Interviewer: The target is RimM, a ribosome maturation factor from Bacteroidales. These are the starting sequences.

Target: MIRDEEVYRIGQLTRTHGVKGEVALSFTDDVWDRAEADYLVLRVDGILVPFFLEEYRFRSDTVALVKFEGYDTAGQVSALCGCEVFFPHSLTPVSPDRAEYTWRYFTGFRLIDEERGPLGAIEHVEDSTRNVLFLVDGRMIPAAADLVTDIDHKGRTITMRLPAGLLDL

Starting minibinder, 69 residues: QQSEKEKEGKEWFQKYLIDMLKEFEAKFRRRKKRRKKSSDDSDDDDFVKSPEEKLMRRLSRILLLLESQ

What is the site like?

Designer: The target offers a hydrophobic patch around L133, M140, P142, L166 and L169, beside a loop running from S128 to V132. The binder's two helices cover this region, while its charged connecting loop reaches toward target D33, E36 and F58. All structures and outcomes here are computed rather than measured, so real binding may differ.

Interviewer: Is the F13Y variant predicted to bind more strongly?

Designer: No, it appears comparable. In the binder's first helix, F13 rests against target P142, L166 and L169. Tyrosine keeps those contacts and hydrogen-bonds to the target's M140 backbone, but the pose shifts and no advantage emerges. The starting design remains the incumbent, our best so far.

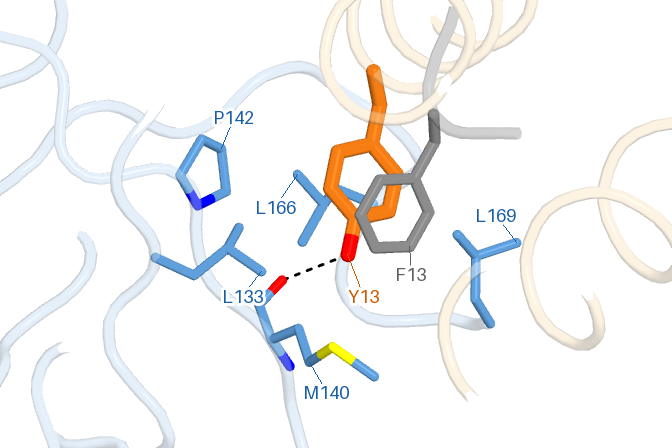
F13Y near target M140, P142, L166 and L169, with the old side chain gray, the new one orange and target residues blue. Only one of the repeated predictions is pictured each time, with dashes for its possible hydrogen bonds; the text counts only contacts that most of the models share.

Interviewer: Where does V48T land relative to the incumbent?

Designer: On par in predicted binding, so it is not adopted. This binder loop valine only grazes target R59 and S60, and threonine makes no lasting contact, so little seems at stake.

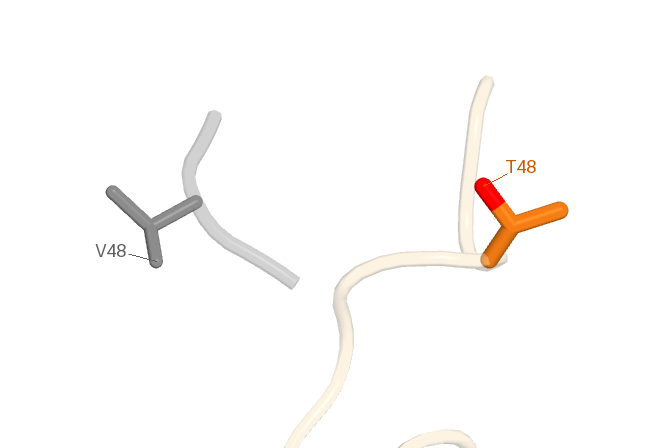
V48T, with the old binder laid onto the new pose and no target residue close enough to draw.

Interviewer: Can G9Q+R31K+R34Q out-bind the incumbent?

Designer: No, it is predicted to fall short, and its placement is too uncertain to read contacts. Beforehand, first-helix G9 sits just by target P163, A164 and L166, where glutamine might crowd. In the binder's loop, R31 forms a salt bridge with target D33, and R34 brushes target E54 and E55. Any of the changes could be responsible.

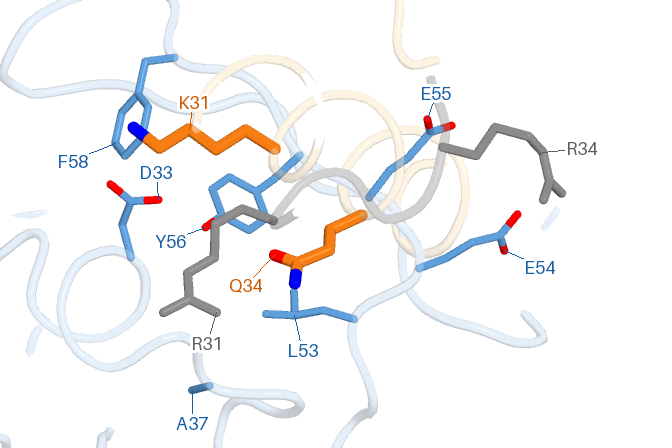
R31K and R34Q laid onto the earlier pose, near target D33, E54 and E55.

Interviewer: Is F24M+R58Q a tighter or a looser binder?

Designer: Tighter, by prediction, and it becomes the incumbent. In the first helix, methionine lies against target T129 as phenylalanine did. In the second, glutamine keeps arginine's contact with target M140 but loses its hydrogen bond to the G138 backbone. These contacts don't explain the gain, and neither change can be credited alone.

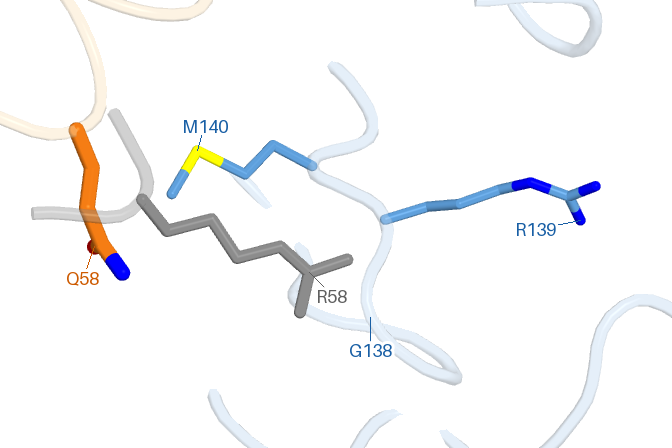
R58Q beside target G138, R139 and M140.

Interviewer: If you tried M20Q+L55F, what would you anticipate?

Designer: A large decline in predicted binding, with no reliable pose. First-helix M20 nestles against target T129, N131 and L133, and second-helix L55 against E126. A polar amide may suit the first spot poorly, or a bulky ring the second.

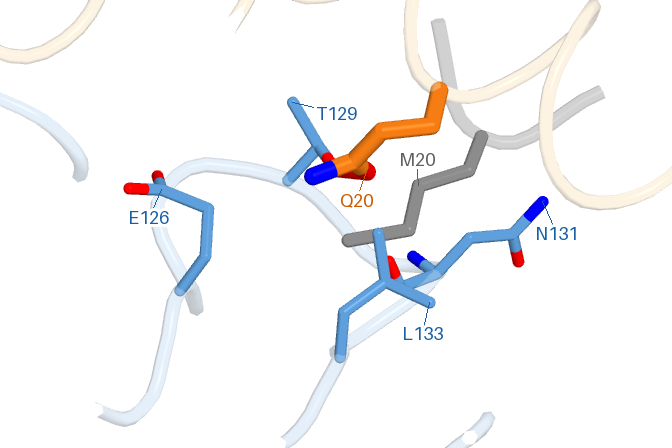
M20Q near target E126, T129, N131 and L133.

Interviewer: Is the current incumbent improved by F13Y?

Designer: It appears so in the prediction, and Y13 is carried forward. The ring again keeps target P142, L166 and L169 while its hydroxyl reaches the M140 backbone. Elsewhere, binder R34 gains contacts with target L53 and Y56, and binder E23 loses its salt bridge to R130. Since the same change tied earlier, its value seems to depend on the rest of the binder.

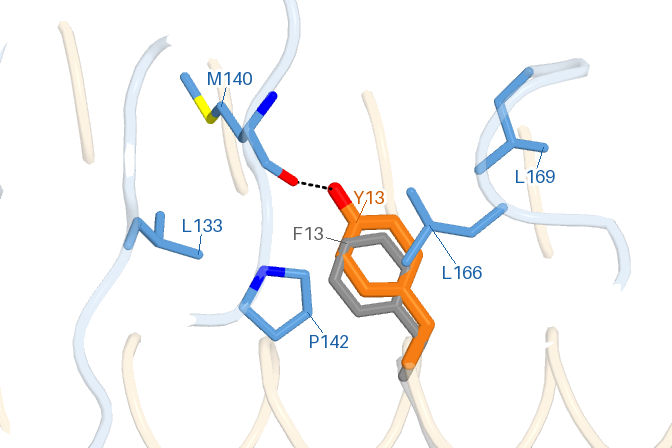
F13Y among target L133, M140, P142, L166 and L169.

Interviewer: Is L17I+E23P+K36H predicted to bind more strongly?

Designer: No, it appears to bind far more weakly, and the pose moves. In the first helix, I17 nearly loses leucine's contact with target L133. P23 gives up glutamate's hydrogen bond to the target's R130 backbone and may distort the helix. In the loop, H36 loses lysine's hold on target E55, Y56 and R57. The blame can't be divided.

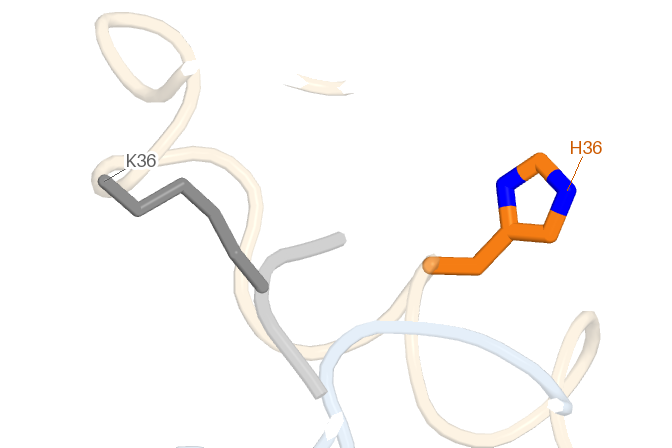
K36H, with the old binder laid onto the new pose and no target residue near enough to show.

Interviewer: Where does Y13W+K32M land?

Designer: Below the incumbent in predicted binding. Tryptophan touches target L133 and M140, but loses L169 and the hydrogen bond to M140. In the binder's loop, M32 loses the backbone hydrogen bond K32 made with target E36. Either loss could matter.

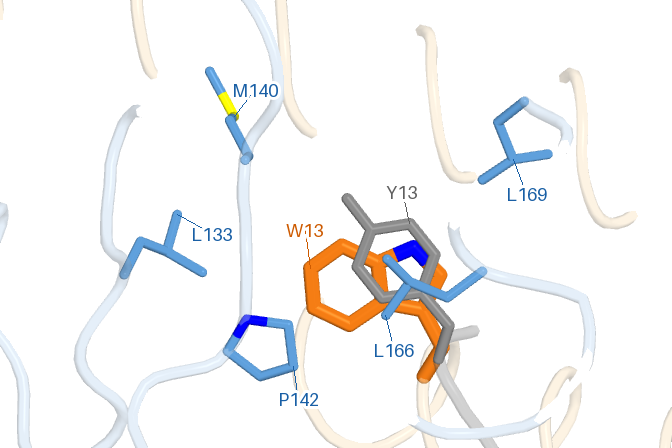
Y13W near target L133, M140, P142, L166 and L169.

Interviewer: Can Y13F+P51F out-bind the incumbent?

Designer: No, it falls short in the prediction, with a shifted pose. Removing the hydroxyl removes the bond to target M140. P51, at the start of the second helix, fits against target F27, D30 and F58, whereas F51 merely skims E126. Compact proline may suit that spot better, though the pairing prevents a firm conclusion.

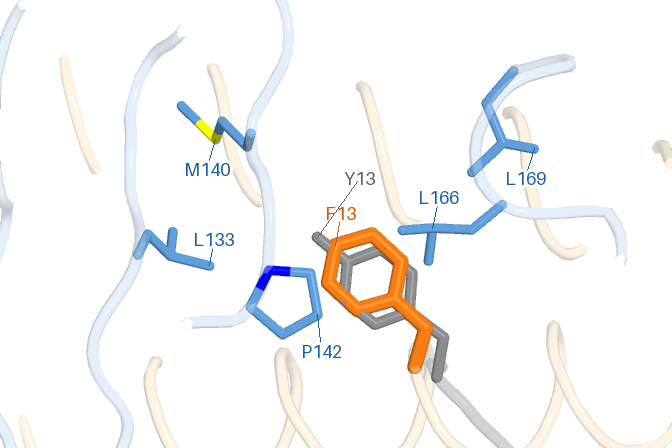
Y13F near target M140, P142, L166 and L169, with the old binder laid onto the new pose.

Interviewer: Is K27R+K54L tighter or looser?

Designer: Neither; predicted affinity about matches the incumbent, which stays. At the end of the first helix, arginine preserves lysine's hydrogen bond to the target's S128 backbone. Second-helix L54 cannot keep lysine's salt bridge to target D61, but binder R31 gains one with D33, perhaps compensating.

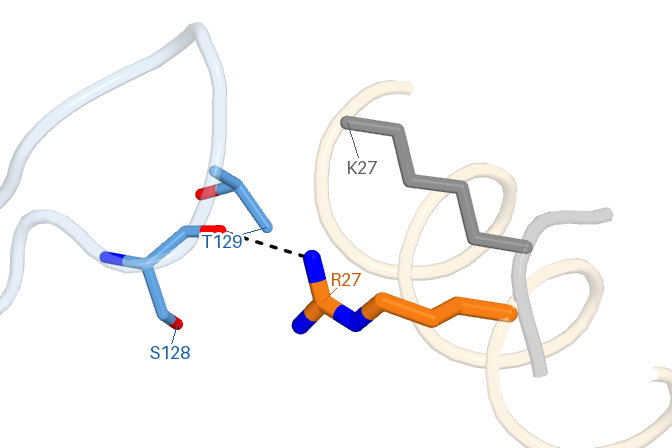
K27R beside target S128 and T129.

Interviewer: What would you anticipate from K27N?

Designer: A decline in predicted binding. Asparagine hardly reaches target S128, so the hydrogen bond disappears, and binder R31 and R34 lose contacts too. It is probably too short to span the gap that lysine and arginine cross.

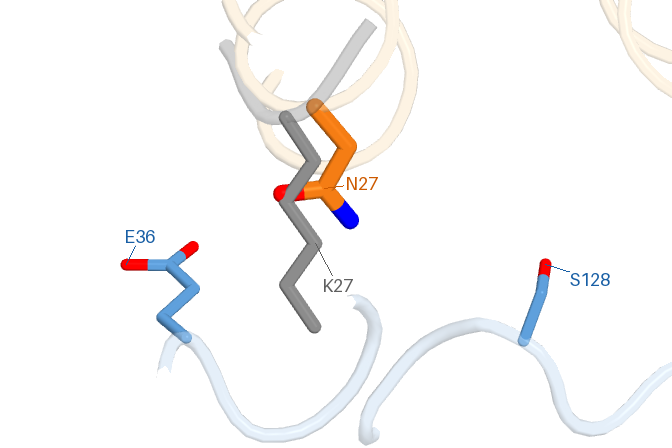
K27N with target E36 and S128, the old binder laid onto the new pose.

Interviewer: Is this binder improved by Y16W+M20V?

Designer: It appears not; predicted binding worsens sharply, and no dependable pose emerges. First-helix Y16 lies against target N131, V132, L133 and P142, hydrogen-bonding to N131 and the V132 and A143 backbones. Tryptophan is bulkier and lacks the hydroxyl, while valine may be too short to replace M20 against target E126, T129 and L133.

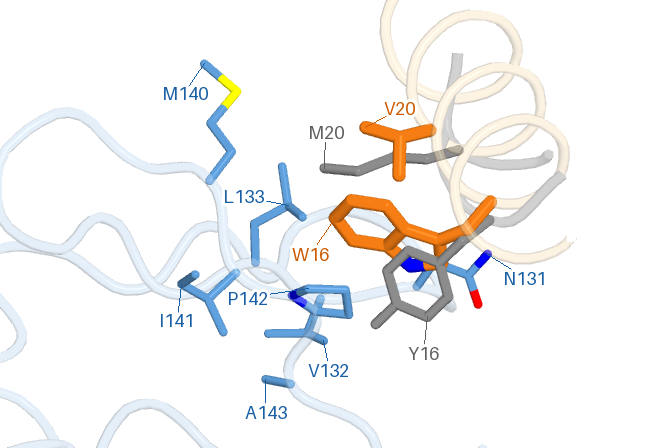
Y16W and M20V laid onto the earlier pose, near target N131, V132, L133, P142 and A143.

Interviewer: Is W12Y predicted to bind more strongly?

Designer: No, it appears comparable, so W12 stays. Both rings, projecting from the first helix, cover target P142, L147 and P163. The smaller aromatic seems sufficient.

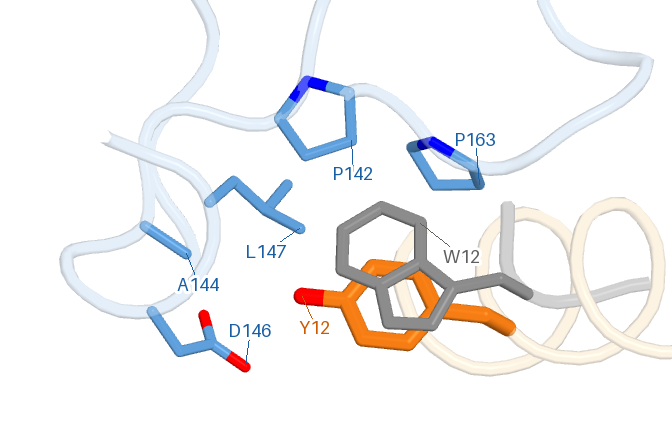
W12Y against target P142, L147 and P163.

Interviewer: Where does M24T land?

Designer: On par in the prediction, and M24 is retained. Threonine makes only glancing contact with target T129, where methionine packed, and some binder loop contacts drop away. That packing appears to contribute little.

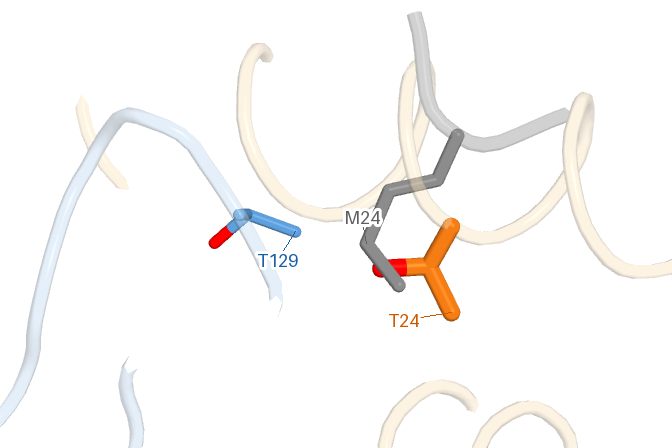
M24T beside target T129, with the old binder laid onto the new pose.

Interviewer: Can K10L+M20I+D44E out-bind the incumbent?

Designer: Yes, the prediction says it can, and all three are carried forward. First-helix L10 settles against target G165 and L169, which lysine only brushed. I20 keeps target T129 and L133 and trades E126 for N131. Loop residue E44 has no steady contact, where aspartate grazed target R57. Binder L59 and L65 also gain contact with target M140 and L169, respectively. Better hydrophobic coverage is a plausible reason, but no change is isolated.

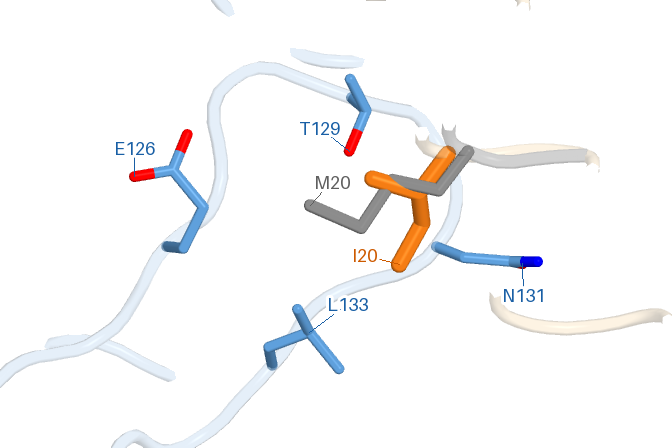
M20I near target E126, T129, N131 and L133.

Interviewer: Is R35F tighter or looser?

Designer: Looser, as modelled. This binder loop arginine forms a salt bridge with target D33, whereas phenylalanine lies against Y56 and R57. Binder R30 and R31 pick up salt bridges, but other loop contacts vanish. The ring seems a poor trade for a positive charge here.

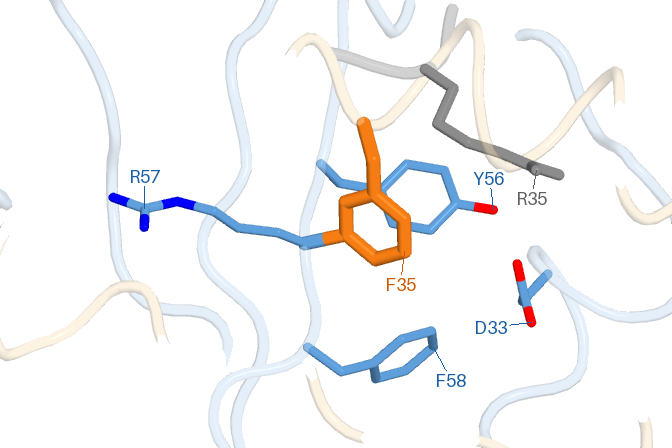
R35F with target D33, Y56, R57 and F58.

Interviewer: What would you anticipate from K27Q+K33E?

Designer: A predicted decline. Glutamine still hydrogen-bonds to the target's S128 backbone, and binder loop position 33 has no stable contact either way. However, binder R35 loses its salt bridge to target D33. Making the binder less positive near an acidic surface may be the cost.

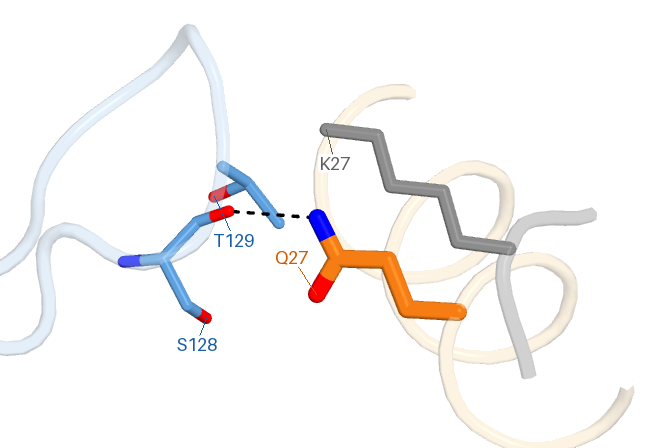
K27Q near target S128 and T129, with the old binder laid onto the new pose.

Interviewer: Is this binder improved by Y16W+P51H+Q58P?

Designer: It appears not; predicted binding is much worse. W16 keeps hydrogen bonds to target N131 and V132, but loses the one to A143 and the packing on L133. H51 loses proline's seat on target F27, D30 and F58. P58 still touches target M140 but may disrupt the second helix. Both variants containing Y16W fare very badly, though neither tests it alone.

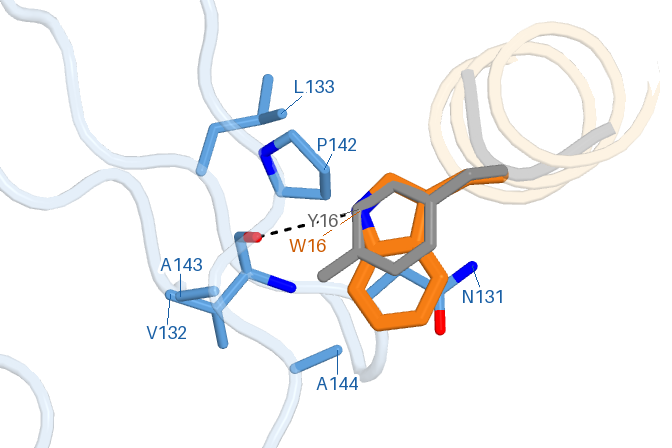
Y16W among target N131, V132, L133, P142, A143 and A144.

Interviewer: Which design is best overall?

Designer: The one carrying K10L+F13Y+M20I+F24M+D44E+R58Q. It is predicted to bind far better than the start, with a confidently modelled interface.

Final sequence: QQSEKEKEGLEWYQKYLIDILKEMEAKFRRRKKRRKKSSDDSDEDDFVKSPEEKLMRQLSRILLLLESQ

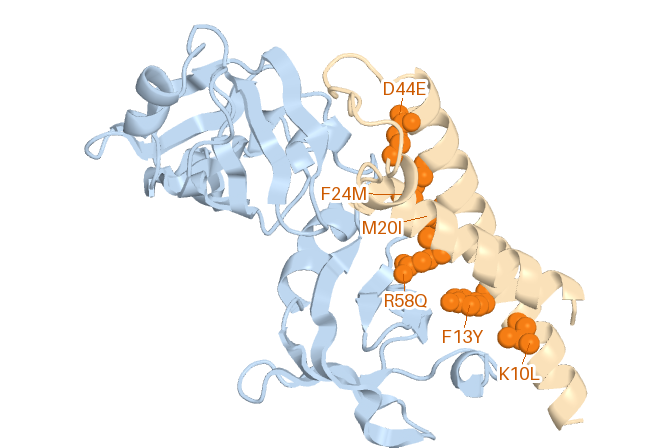
The whole final complex, with the target pale blue, the binder pale orange and side chains that differ from the start as orange spheres.

Interviewer: What does this target want from a binder?

Designer: The predictions favor a first helix with an aromatic at 12, tyrosines at 13 and 16, and aliphatic side chains at 10 and 20. These cover the target's hydrophobic patch, while the tyrosines also bond to its backbone. Binder position 27 seems to need a long, preferably positive donor to reach target S128.

In the binder's loop, they favor positive charge, especially R35 near target D33. In the second helix, the best design sets P51 against target F27 and F58, with leucines and isoleucine over M140 and L169. Binder positions 24 and 48 tolerate threonine.

The predictions argue against asparagine at binder position 27 and phenylalanine at 35. More tentatively, since these come only in combinations, they disfavor tryptophan at 13 or 16, glutamine or valine at 20, replacing P51, and new prolines within either helix.